# A nanobody against a DUF5675 domain-containing protein

The target is a DUF5675 domain-containing protein, or possibly one domain of it: MKLTVERFEYGTDYCIGRLYIDGVYFCYTLEDKVREVIGRPTVMWKVTGETAIPEGTYDLVIDYSPHFKKKLPHILDVPGFEGVRLHSGNSPKDTEGCILVGQTWSGNNFIGNSRLVFDSLFQRLSEALEPHQIQVKDSSP

The starting nanobody, numbered sequentially along the chain rather than by an antibody scheme, is: DVQLQESGGGLVQAGGSLRLSCAASGSDLSDYLVGWWRQAPGKEREFVARITPRGSIGLADSVKGRFTISIDSAENTLALQMNRLKPEDTAVYYCFARGPDDYWGQGTQVTVSS

In silico complex, binder last:
């Protein structure tokens, strides 16, 4: 499957996007603050646990997370980041550099019905052949 | 570190236009997420417009169709063209750039009279 996260709201401690699956809208996403500076290595702009991953296209697989003690979608080969996952959660405190998914968003740093939408996403990923692909980008131009 | 200096604020009648400019030194603005926030008296600072390092533009709903944001890479300046100004646009406008930290200008006052 091909997932696309289109970021559109760049908040002071968060970033909101829309997740598309094979070009079809699925849910909202929540990430940490976007700090990326073009032309500089990740170490120069990353703040550990509080930074969104760089834009790019990555392989996505389901494997075991020692941190969460369960299988989760894993975004592979992110420069300067390890253990980047999609998982459920509602606010920036839940992210730790990962991408959260949720059904609702009301214009702040909170997404709702995260567990329900994550379980649906996890089921779809489990039923399709790996590796999947996830693209993280800005919405338009 | 990035140093930012705004200019172009002032008093303008409702329906008028104003162009804000933000000169940067210390780094190339096109490498950063850059933009404009504003703060009206008694309110929290609010998002107006931004450009990401890869050139994606975002505008607050309240200014879509009226404001345009751009970078002049040769002059290393960020601009905000504000058209069809309303009294509700009255605020101090802040230029910002974002990397590991947020860098802010000192702000420029925009006052829109009815």
């Amino acid at each position: 499957m091909k997932l696309t996260v289109e970021r559109f709201e760049y908040g002071t401690d968060y970033c909101i996007g829309r997740l598309y699956i094979d070009g079809v809208y699925f849910c909202y996403t929540l990430e940490d603050k976007v700090r990326e500076v073009i032309g500089r290595p990740t170490v120069m702009w990353k703040v550990t646990g509080e930074t969104a991953i760089p834009e790019g296209t990555y392989d996505l697989v389901i494997d075991y997370s020692p941190h969460f003690k369960k299988k989760l979608p894993h975004i592979l080969d992110v420069p300067g980041f390890e253990g980047v996952r999609l998982h459920s959660g509602n606010s920036p405190k839940d992210t730790e550099g990962c991408i959260l998914v949720g059904q609702t968003w009301s214009g702040n740093n909170f997404i709702g019905n995260s567990r329900l939408v994550f379980d649906s996403l996890f089921q779809r990923l489990s039923e399709a052949l790996e590796p999947h692909q996830i693209q993280v980008k800005d919405s338009s131009p | 570190d990035v140093q930012l200096q705004e200019s172009g604020g002032g008093l303008v009648q409702a329906g008028g236009s104003l162009r804000l400019s933000c000169a940067a030194s210390g780094s190339d603005l096109s490498d950063y997420l850059v933009g404009w926030w504003r703060q009206a008296p008694g309110k929290e600072r609010e998002f107006v417009a931004r450009i990401t390092p890869r050139g994606s533009i975002g505008l607050a709903d309240s200014v879509k169709g009226r404001f345009t944001i751009s970078i002049d890479s040769a002059e290393n300046t960020l601009a905000l063209q504000m058209n069809r100004l309303k009294p509700e646009d009255t605020a101090v406008y802040y230029c910002f750039a974002r990397g590991p930290d947020d860098y802010w200008g000192q702000g420029t006052q925009v006052t829109v009279s009815s």

All structures and binding outcomes described here are computed, and none has been measured in a laboratory.

## The CDR2 loop

Step 1 makes two swaps in the binder, R50K and P53D. R50 hydrogen-bonds to the backbone of target F8 and rests on target Y10, while P53 lies against target I38. When these swaps are introduced, the predicted complex is far weaker, and the starting design remains the parent, the best design so far. The variant has no reliable binding pose. Lysine may fail to reproduce arginine's broad, flat contact, or aspartate may be a poor neighbor for a hydrophobic isoleucine, but the two effects cannot be separated.

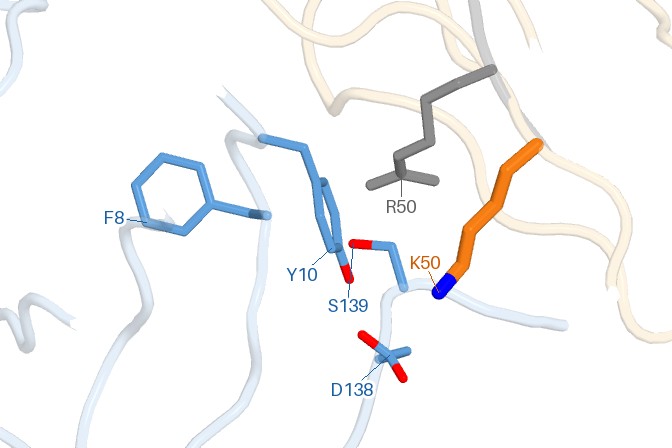
R50K is shown with target F8, Y10, D138 and S139, with the old side chain in gray, the new one in orange and target residues in blue. Dashes in these pictures mark polar contacts in a single prediction; some don't hold up in repeat predictions, and the text doesn't count them.

Step 2 is G55P, at a CDR2 glycine that makes no lasting contact with the target. The swap yields a binder predicted to grip more firmly than the parent, and it is carried forward. Proline makes no lasting contact either, but its neighbors rearrange. Target D138 gains a salt bridge from binder R50 and a hydrogen bond from binder S56. Binder T52 loses its hydrogen bond to that aspartate and its packing against target Y10, and binder R54 trades its salt bridge with target E55 for a bond to that residue's backbone. Proline probably acts indirectly, by restricting the loop's shape.

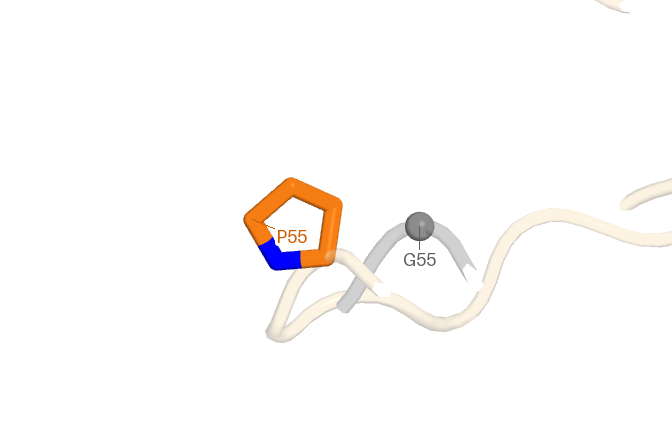
G55P is shown with no target residue near enough to be drawn.

Step 3 is R54S. The parent's arginine forms a salt bridge with target E36, lies against target I38 and E55, and hydrogen-bonds to the latter's backbone. If the binder undergoes this swap, its complex is expected to form far less readily, so the parent stays. No dependable pose emerges. Serine is short and neutral, and probably supplies neither the charge for the glutamates nor the reach to cover the isoleucine.

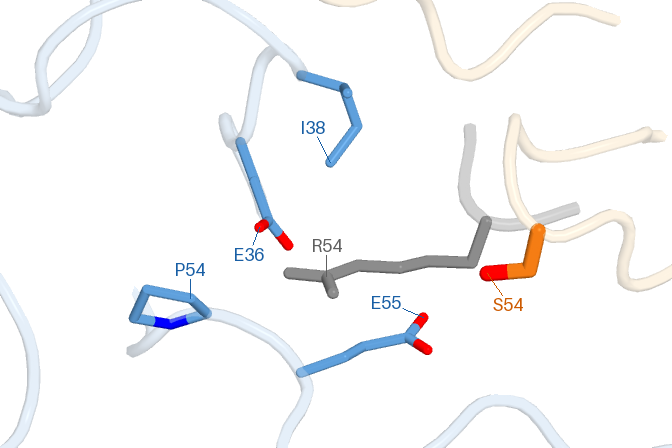
R54S is laid onto the parent's pose beside target E36, I38, P54 and E55.

## Along the target loop from K33 to I38

Step 4 is D31S in CDR1, where the aspartate's backbone hydrogen-bonds to the backbone of target I38. Applied to the parent, the swap is predicted to favor binding, and it is kept. Serine preserves that bond and adds a second to the same target backbone. A small hydroxyl side chain seems well suited to this close approach, since it can donate a hydrogen bond where a charged aspartate side chain can only accept.

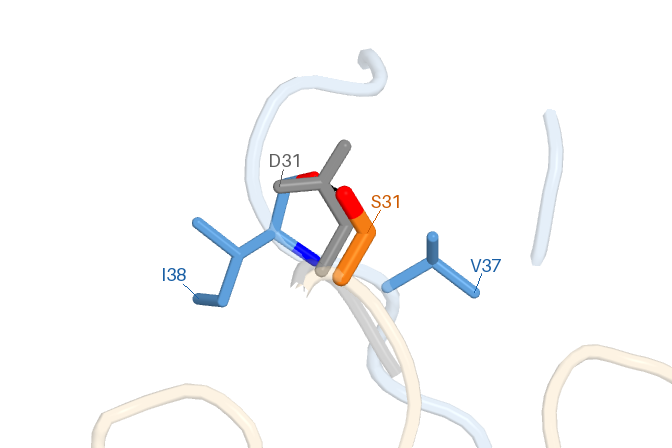
D31S is shown with target V37 and I38.

Step 5 combines P55G, which restores the CDR2 glycine, with R98Q and D101E in CDR3. Neither P55 nor D101 has a steady partner. R98 hydrogen-bonds to the backbone of target G11 and presses against target K33, bringing two positive charges together. The modelled interaction between the target and this variant benefits, and it becomes the parent.

Binder Q98 still lies against target K33 and now bonds to the backbone of target V34. G55 has no steady contact, and E101 only grazes target R35. Elsewhere, binder S31, L33 and W37 gain packing against target I38, V34 and T12 respectively, while the CDR2 contacts gained in step 2 disappear. Relief of charge repulsion is a plausible explanation, although no single swap can take the credit.

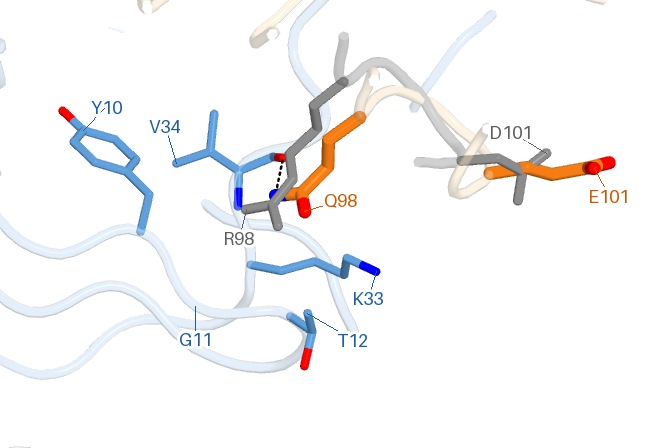
R98Q and D101E are shown with target Y10, G11, T12, K33 and V34.

## CDR2 and CDR3 beside the target's charged residues

Step 6 is S56D in CDR2. The serine sits against target D138 and hydrogen-bonds to the backbone of target S139. When S56D is introduced, the computed complex is much weaker, and the swap is dropped. The variant cannot be placed on the target with confidence. Setting one carboxylate beside another may cost more than this particular parent can absorb.

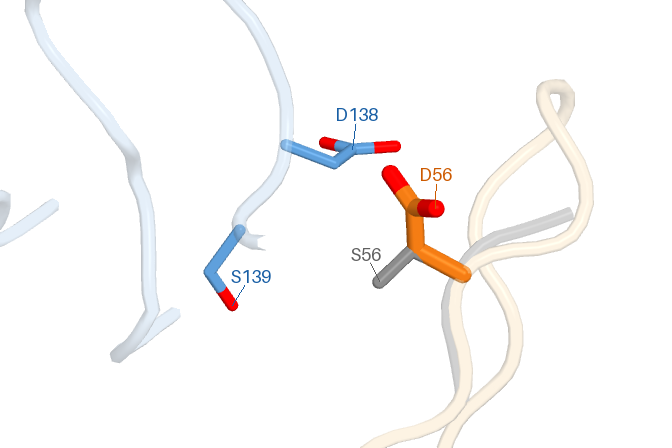
S56D is laid onto the parent's pose beside target D138 and S139.

Step 7 is D102S, at a CDR3 aspartate that forms a salt bridge with target K33. The swap yields a binder predicted to grip about as firmly as the parent, which stays in place. Serine only brushes the lysine, and binder L33 loses its contact with target V34. The salt bridge apparently adds little on balance, as often happens when water competes for both charges.

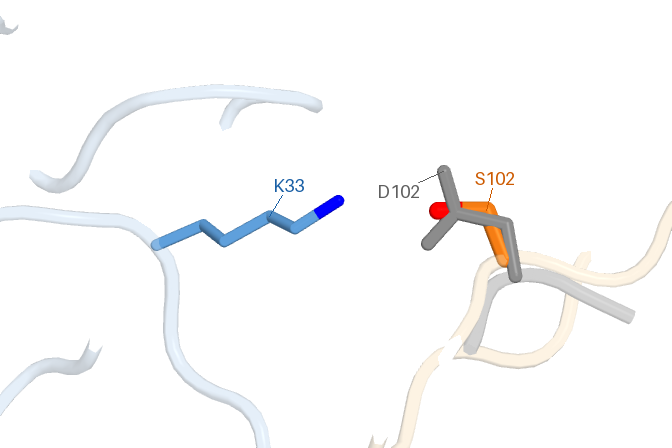
D102S is shown with target K33.

Step 8 pairs T52Y in CDR2 with P100M in CDR3. T52 touches target Y10 and D138 and hydrogen-bonds to the latter. P100 rests on target W45, and its backbone bonds to target R35. If the binder undergoes both swaps, the complex is expected to form far less readily, and neither is kept. There is no trustworthy pose to inspect. Tyrosine may be too bulky for threonine's place, methionine may loosen a turn that proline holds, or both.

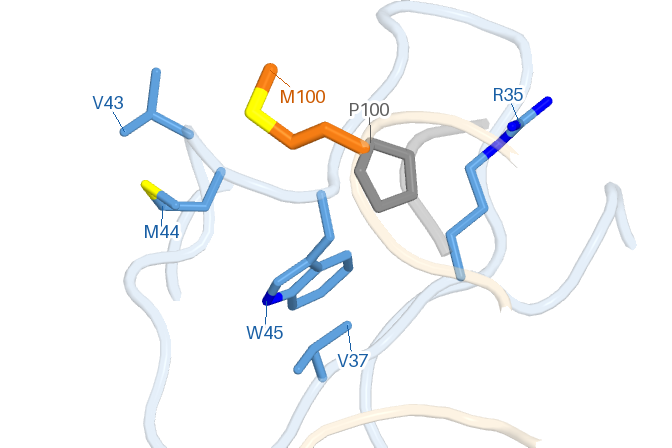
P100M is shown with target R35, V37, V43, M44 and W45.

Step 9 brings together R54D, P100E and D102V. In this parent, R54 forms salt bridges with target E36 and E55 and lies across target I38. P100 meets target R35 and W45, and D102 pairs with target K33. Applied to the parent, the swaps strongly disfavor predicted binding and are discarded. No clear pose results. An aspartate facing two glutamates is a likely liability, though the CDR3 swaps may contribute too.

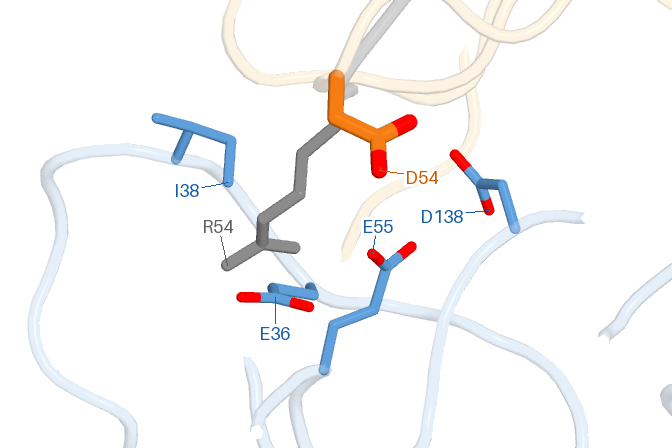
R54D is laid onto the parent's pose beside target E36, I38, E55 and D138.

Step 10 is R54N alone, replacing the same arginine that reaches target E36, I38 and E55. The modelled interaction with this variant suffers greatly, so arginine stays. Again the binder finds no reliable placement. Asparagine can hydrogen-bond but, like serine and aspartate, lacks length and positive charge, which suggests that polarity alone is not enough here.

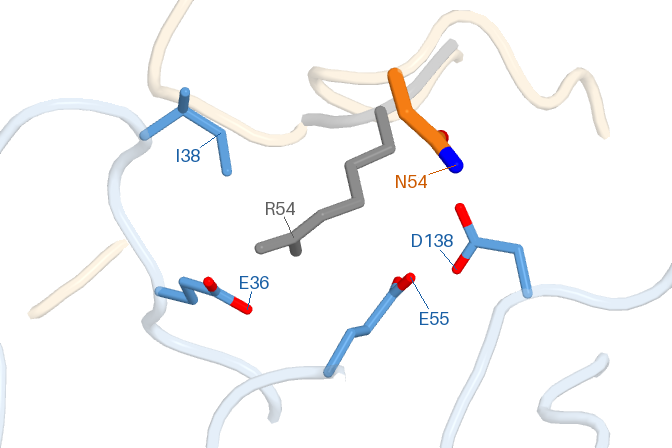
R54N is laid onto the parent's pose beside target E36, I38, E55 and D138.

## CDR1 and the middle of CDR3

Step 11 is L33M, at a CDR1 leucine nestled against target Y10 and V34. When L33M is introduced, the predicted complex is weaker, and leucine is retained. Methionine touches the same two residues, so the contacts do not explain the loss. Its flexible, unbranched chain may simply fit less snugly.

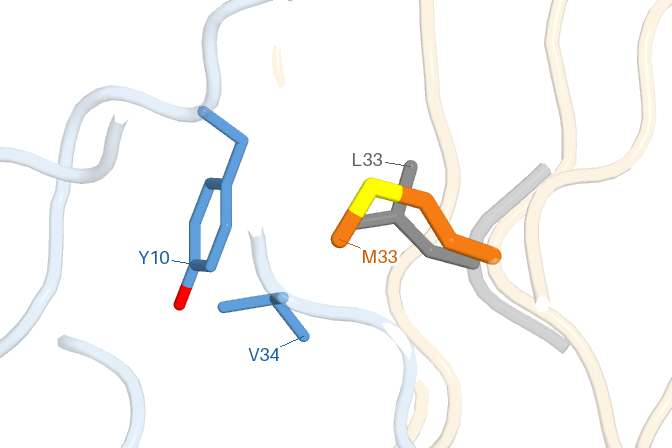
L33M is shown with target Y10 and V34.

Step 12 is E101P, at a CDR3 glutamate that only skims target R35. The swap yields a binder expected to grip far less firmly than the parent, and it is set aside. No convincing pose remains, which so faint a contact can hardly account for. Proline removes a backbone NH and limits backbone angles, so it may distort the loop that positions binder Q98 and P100.

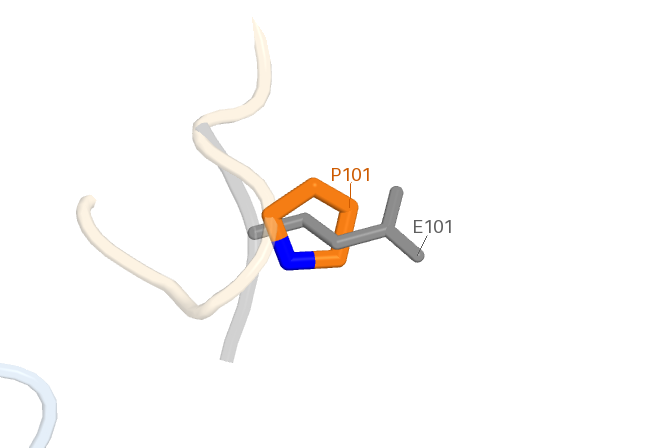
E101P is laid onto the parent's pose, with no target residue near enough to be drawn.

Step 13 makes S27E and D28T in CDR1. S27 hydrogen-bonds to target R40, and D28 has no lasting contact. If the binder undergoes these swaps, its complex is predicted to form more readily, and both pass into the new parent. E27 now forms a salt bridge with target R40, while T28 remains without a steady partner. The new charge pair is the most visible explanation, but removing the neighboring aspartate could also matter.

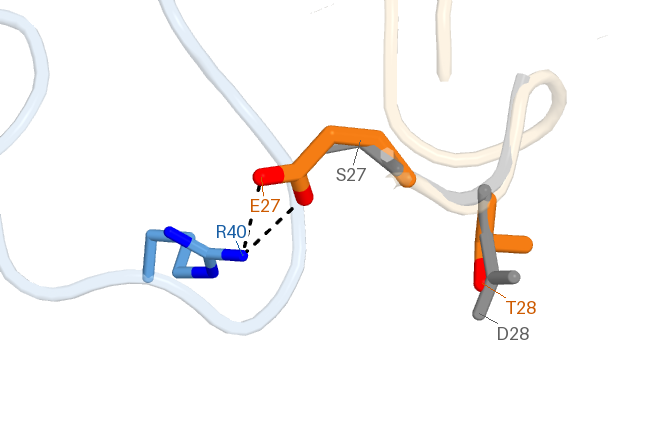
S27E and D28T are shown with target R40.

Step 14 combines E27S with G99F. E27 pairs with target R40, and G99 in CDR3 lightly touches target R35 and V37. Applied to the parent, the pair is computed to disfavor binding heavily, and the parent stands. The variant has no dependable pose. It gives up a salt bridge, but earlier parents dock with serine at position 27, so suspicion falls more on a large ring replacing glycine close to the target.

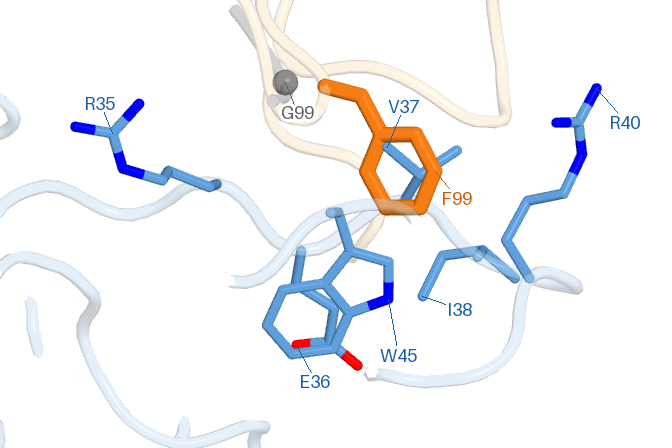
G99F is laid onto the parent's pose beside target R35, E36, V37, I38, R40 and W45.

## Contacts across the three loops

Step 15 applies S56D to the current parent, whose serine still touches target D138 and bonds to the backbone of target S139. The predicted interaction with this variant is essentially unaffected, and the parent is unchanged. Aspartate lies against target D138 despite their like charges, and the backbone bond is gone. This parent differs from that of step 6 only by S27E and D28T, so a better hold through CDR1 may let it tolerate the swap. The predicted effect of a swap can depend on the rest of the binder.

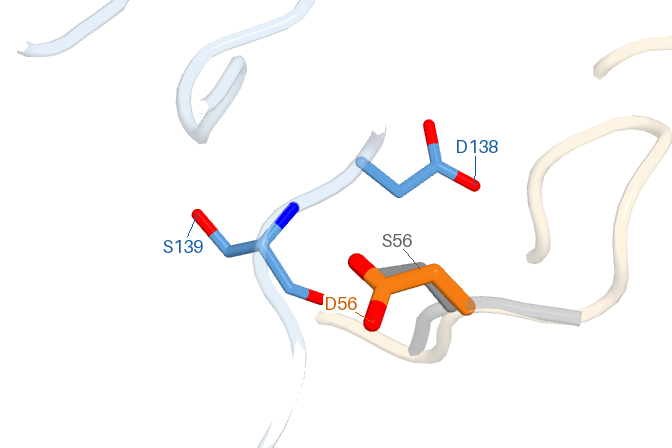
S56D is shown with target D138 and S139.

Step 16 is G99T alone, at the glycine that grazes target R35 and V37. When it is introduced, the modelled complex is far weaker, and glycine stays. No reliable pose is found. Together with the phenylalanine variant, this suggests that there is little room for a side chain, or that CDR3 needs a backbone bend that glycine adopts most easily.

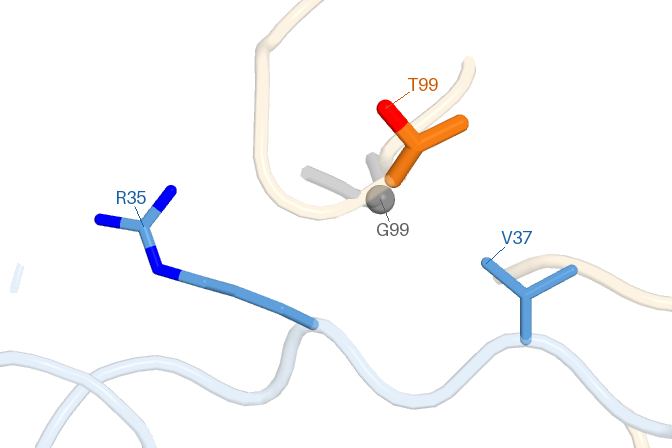
G99T is laid onto the parent's pose beside target R35 and V37.

Step 17 is L33T, at the leucine that meets target Y10 and V34. The swap yields a binder predicted to grip much less firmly than the parent, and it is dropped. Threonine makes no steady contact, and binder S31 and R54 both lose their packing against target I38. It is probably too short and polar for this patch. Since methionine also falls short, leucine's shape seems to matter along with its hydrophobicity.

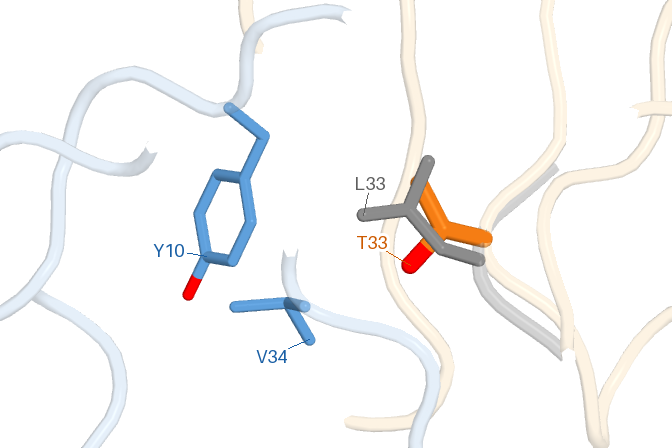
L33T is shown with target Y10 and V34.

Step 18 combines S31N, Q98N and D102S. S31 lies against target I38 and bonds to its backbone. Q98 touches target K33 and bonds to the backbone of target V34, and D102 forms a salt bridge with the same lysine. If the binder undergoes these swaps, the complex is expected to form less readily, so none is kept.

N31 preserves serine's contacts and S102 hydrogen-bonds to target K33, but N98 only brushes target G11 and the stretch from K33 to E36. Because D102S alone is about neutral in an earlier parent, the likeliest cause is that asparagine at 98 is one methylene too short, though this step does not isolate it.

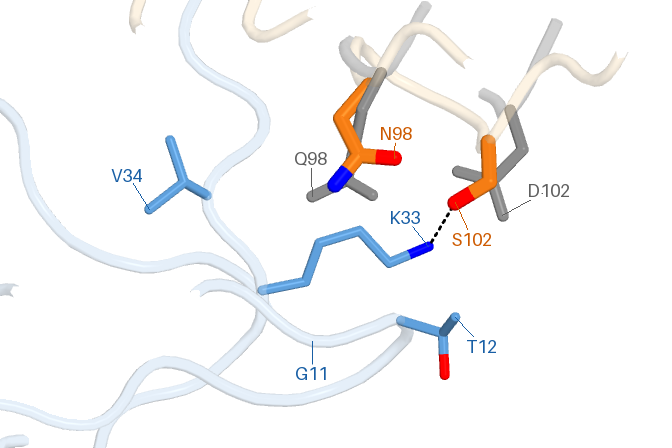
Q98N and D102S are shown with target G11, T12, K33 and V34.

## The whole interface

The best design is the parent made in step 13, carrying S27E, D28T, D31S, R98Q and D101E. It is predicted to bind far better than the starting nanobody, with a confidently modelled interface.

Its sequence is: DVQLQESGGGLVQAGGSLRLSCAASGETLSSYLVGWWRQAPGKEREFVARITPRGSIGLADSVKGRFTISIDSAENTLALQMNRLKPEDTAVYYCFAQGPEDYWGQGTQVTVSS

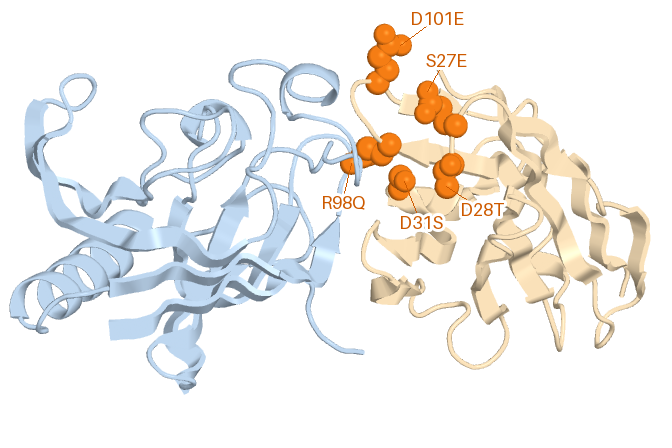
The final complex is shown with the target in pale blue, the binder in pale orange and the side chains that differ from the start as orange spheres.

The predictions favor a binder that follows the target loop from K33 to R40 and complements the charges around it. The clearest preference is for a long, positive arginine at binder position 54, facing target E36 and E55. Glutamate at 27 beside target R40 and neutral glutamine at 98 beside target K33 also appear favorable, although each arrives with other swaps. The salt bridge from binder D102 seems dispensable.

For close packing, the predictions favor leucine at binder position 33 against target Y10 and V34, and a small hydrogen-bonding serine at 31 against target I38. Binder R50, T52, P53 and P100 are best retained, with the caution that they are changed only in combinations. Binder Y32 and W37 add packing against target V37 and T12 but are untested.

The predictions argue against short side chains at binder position 54, methionine or threonine at 33, added bulk at glycine 99 and proline at 101. Aspartate at 56, beside target D138, is at best tolerated. Positions 99 and 101 hardly touch the target, yet both call for care, probably because they shape the loop that does.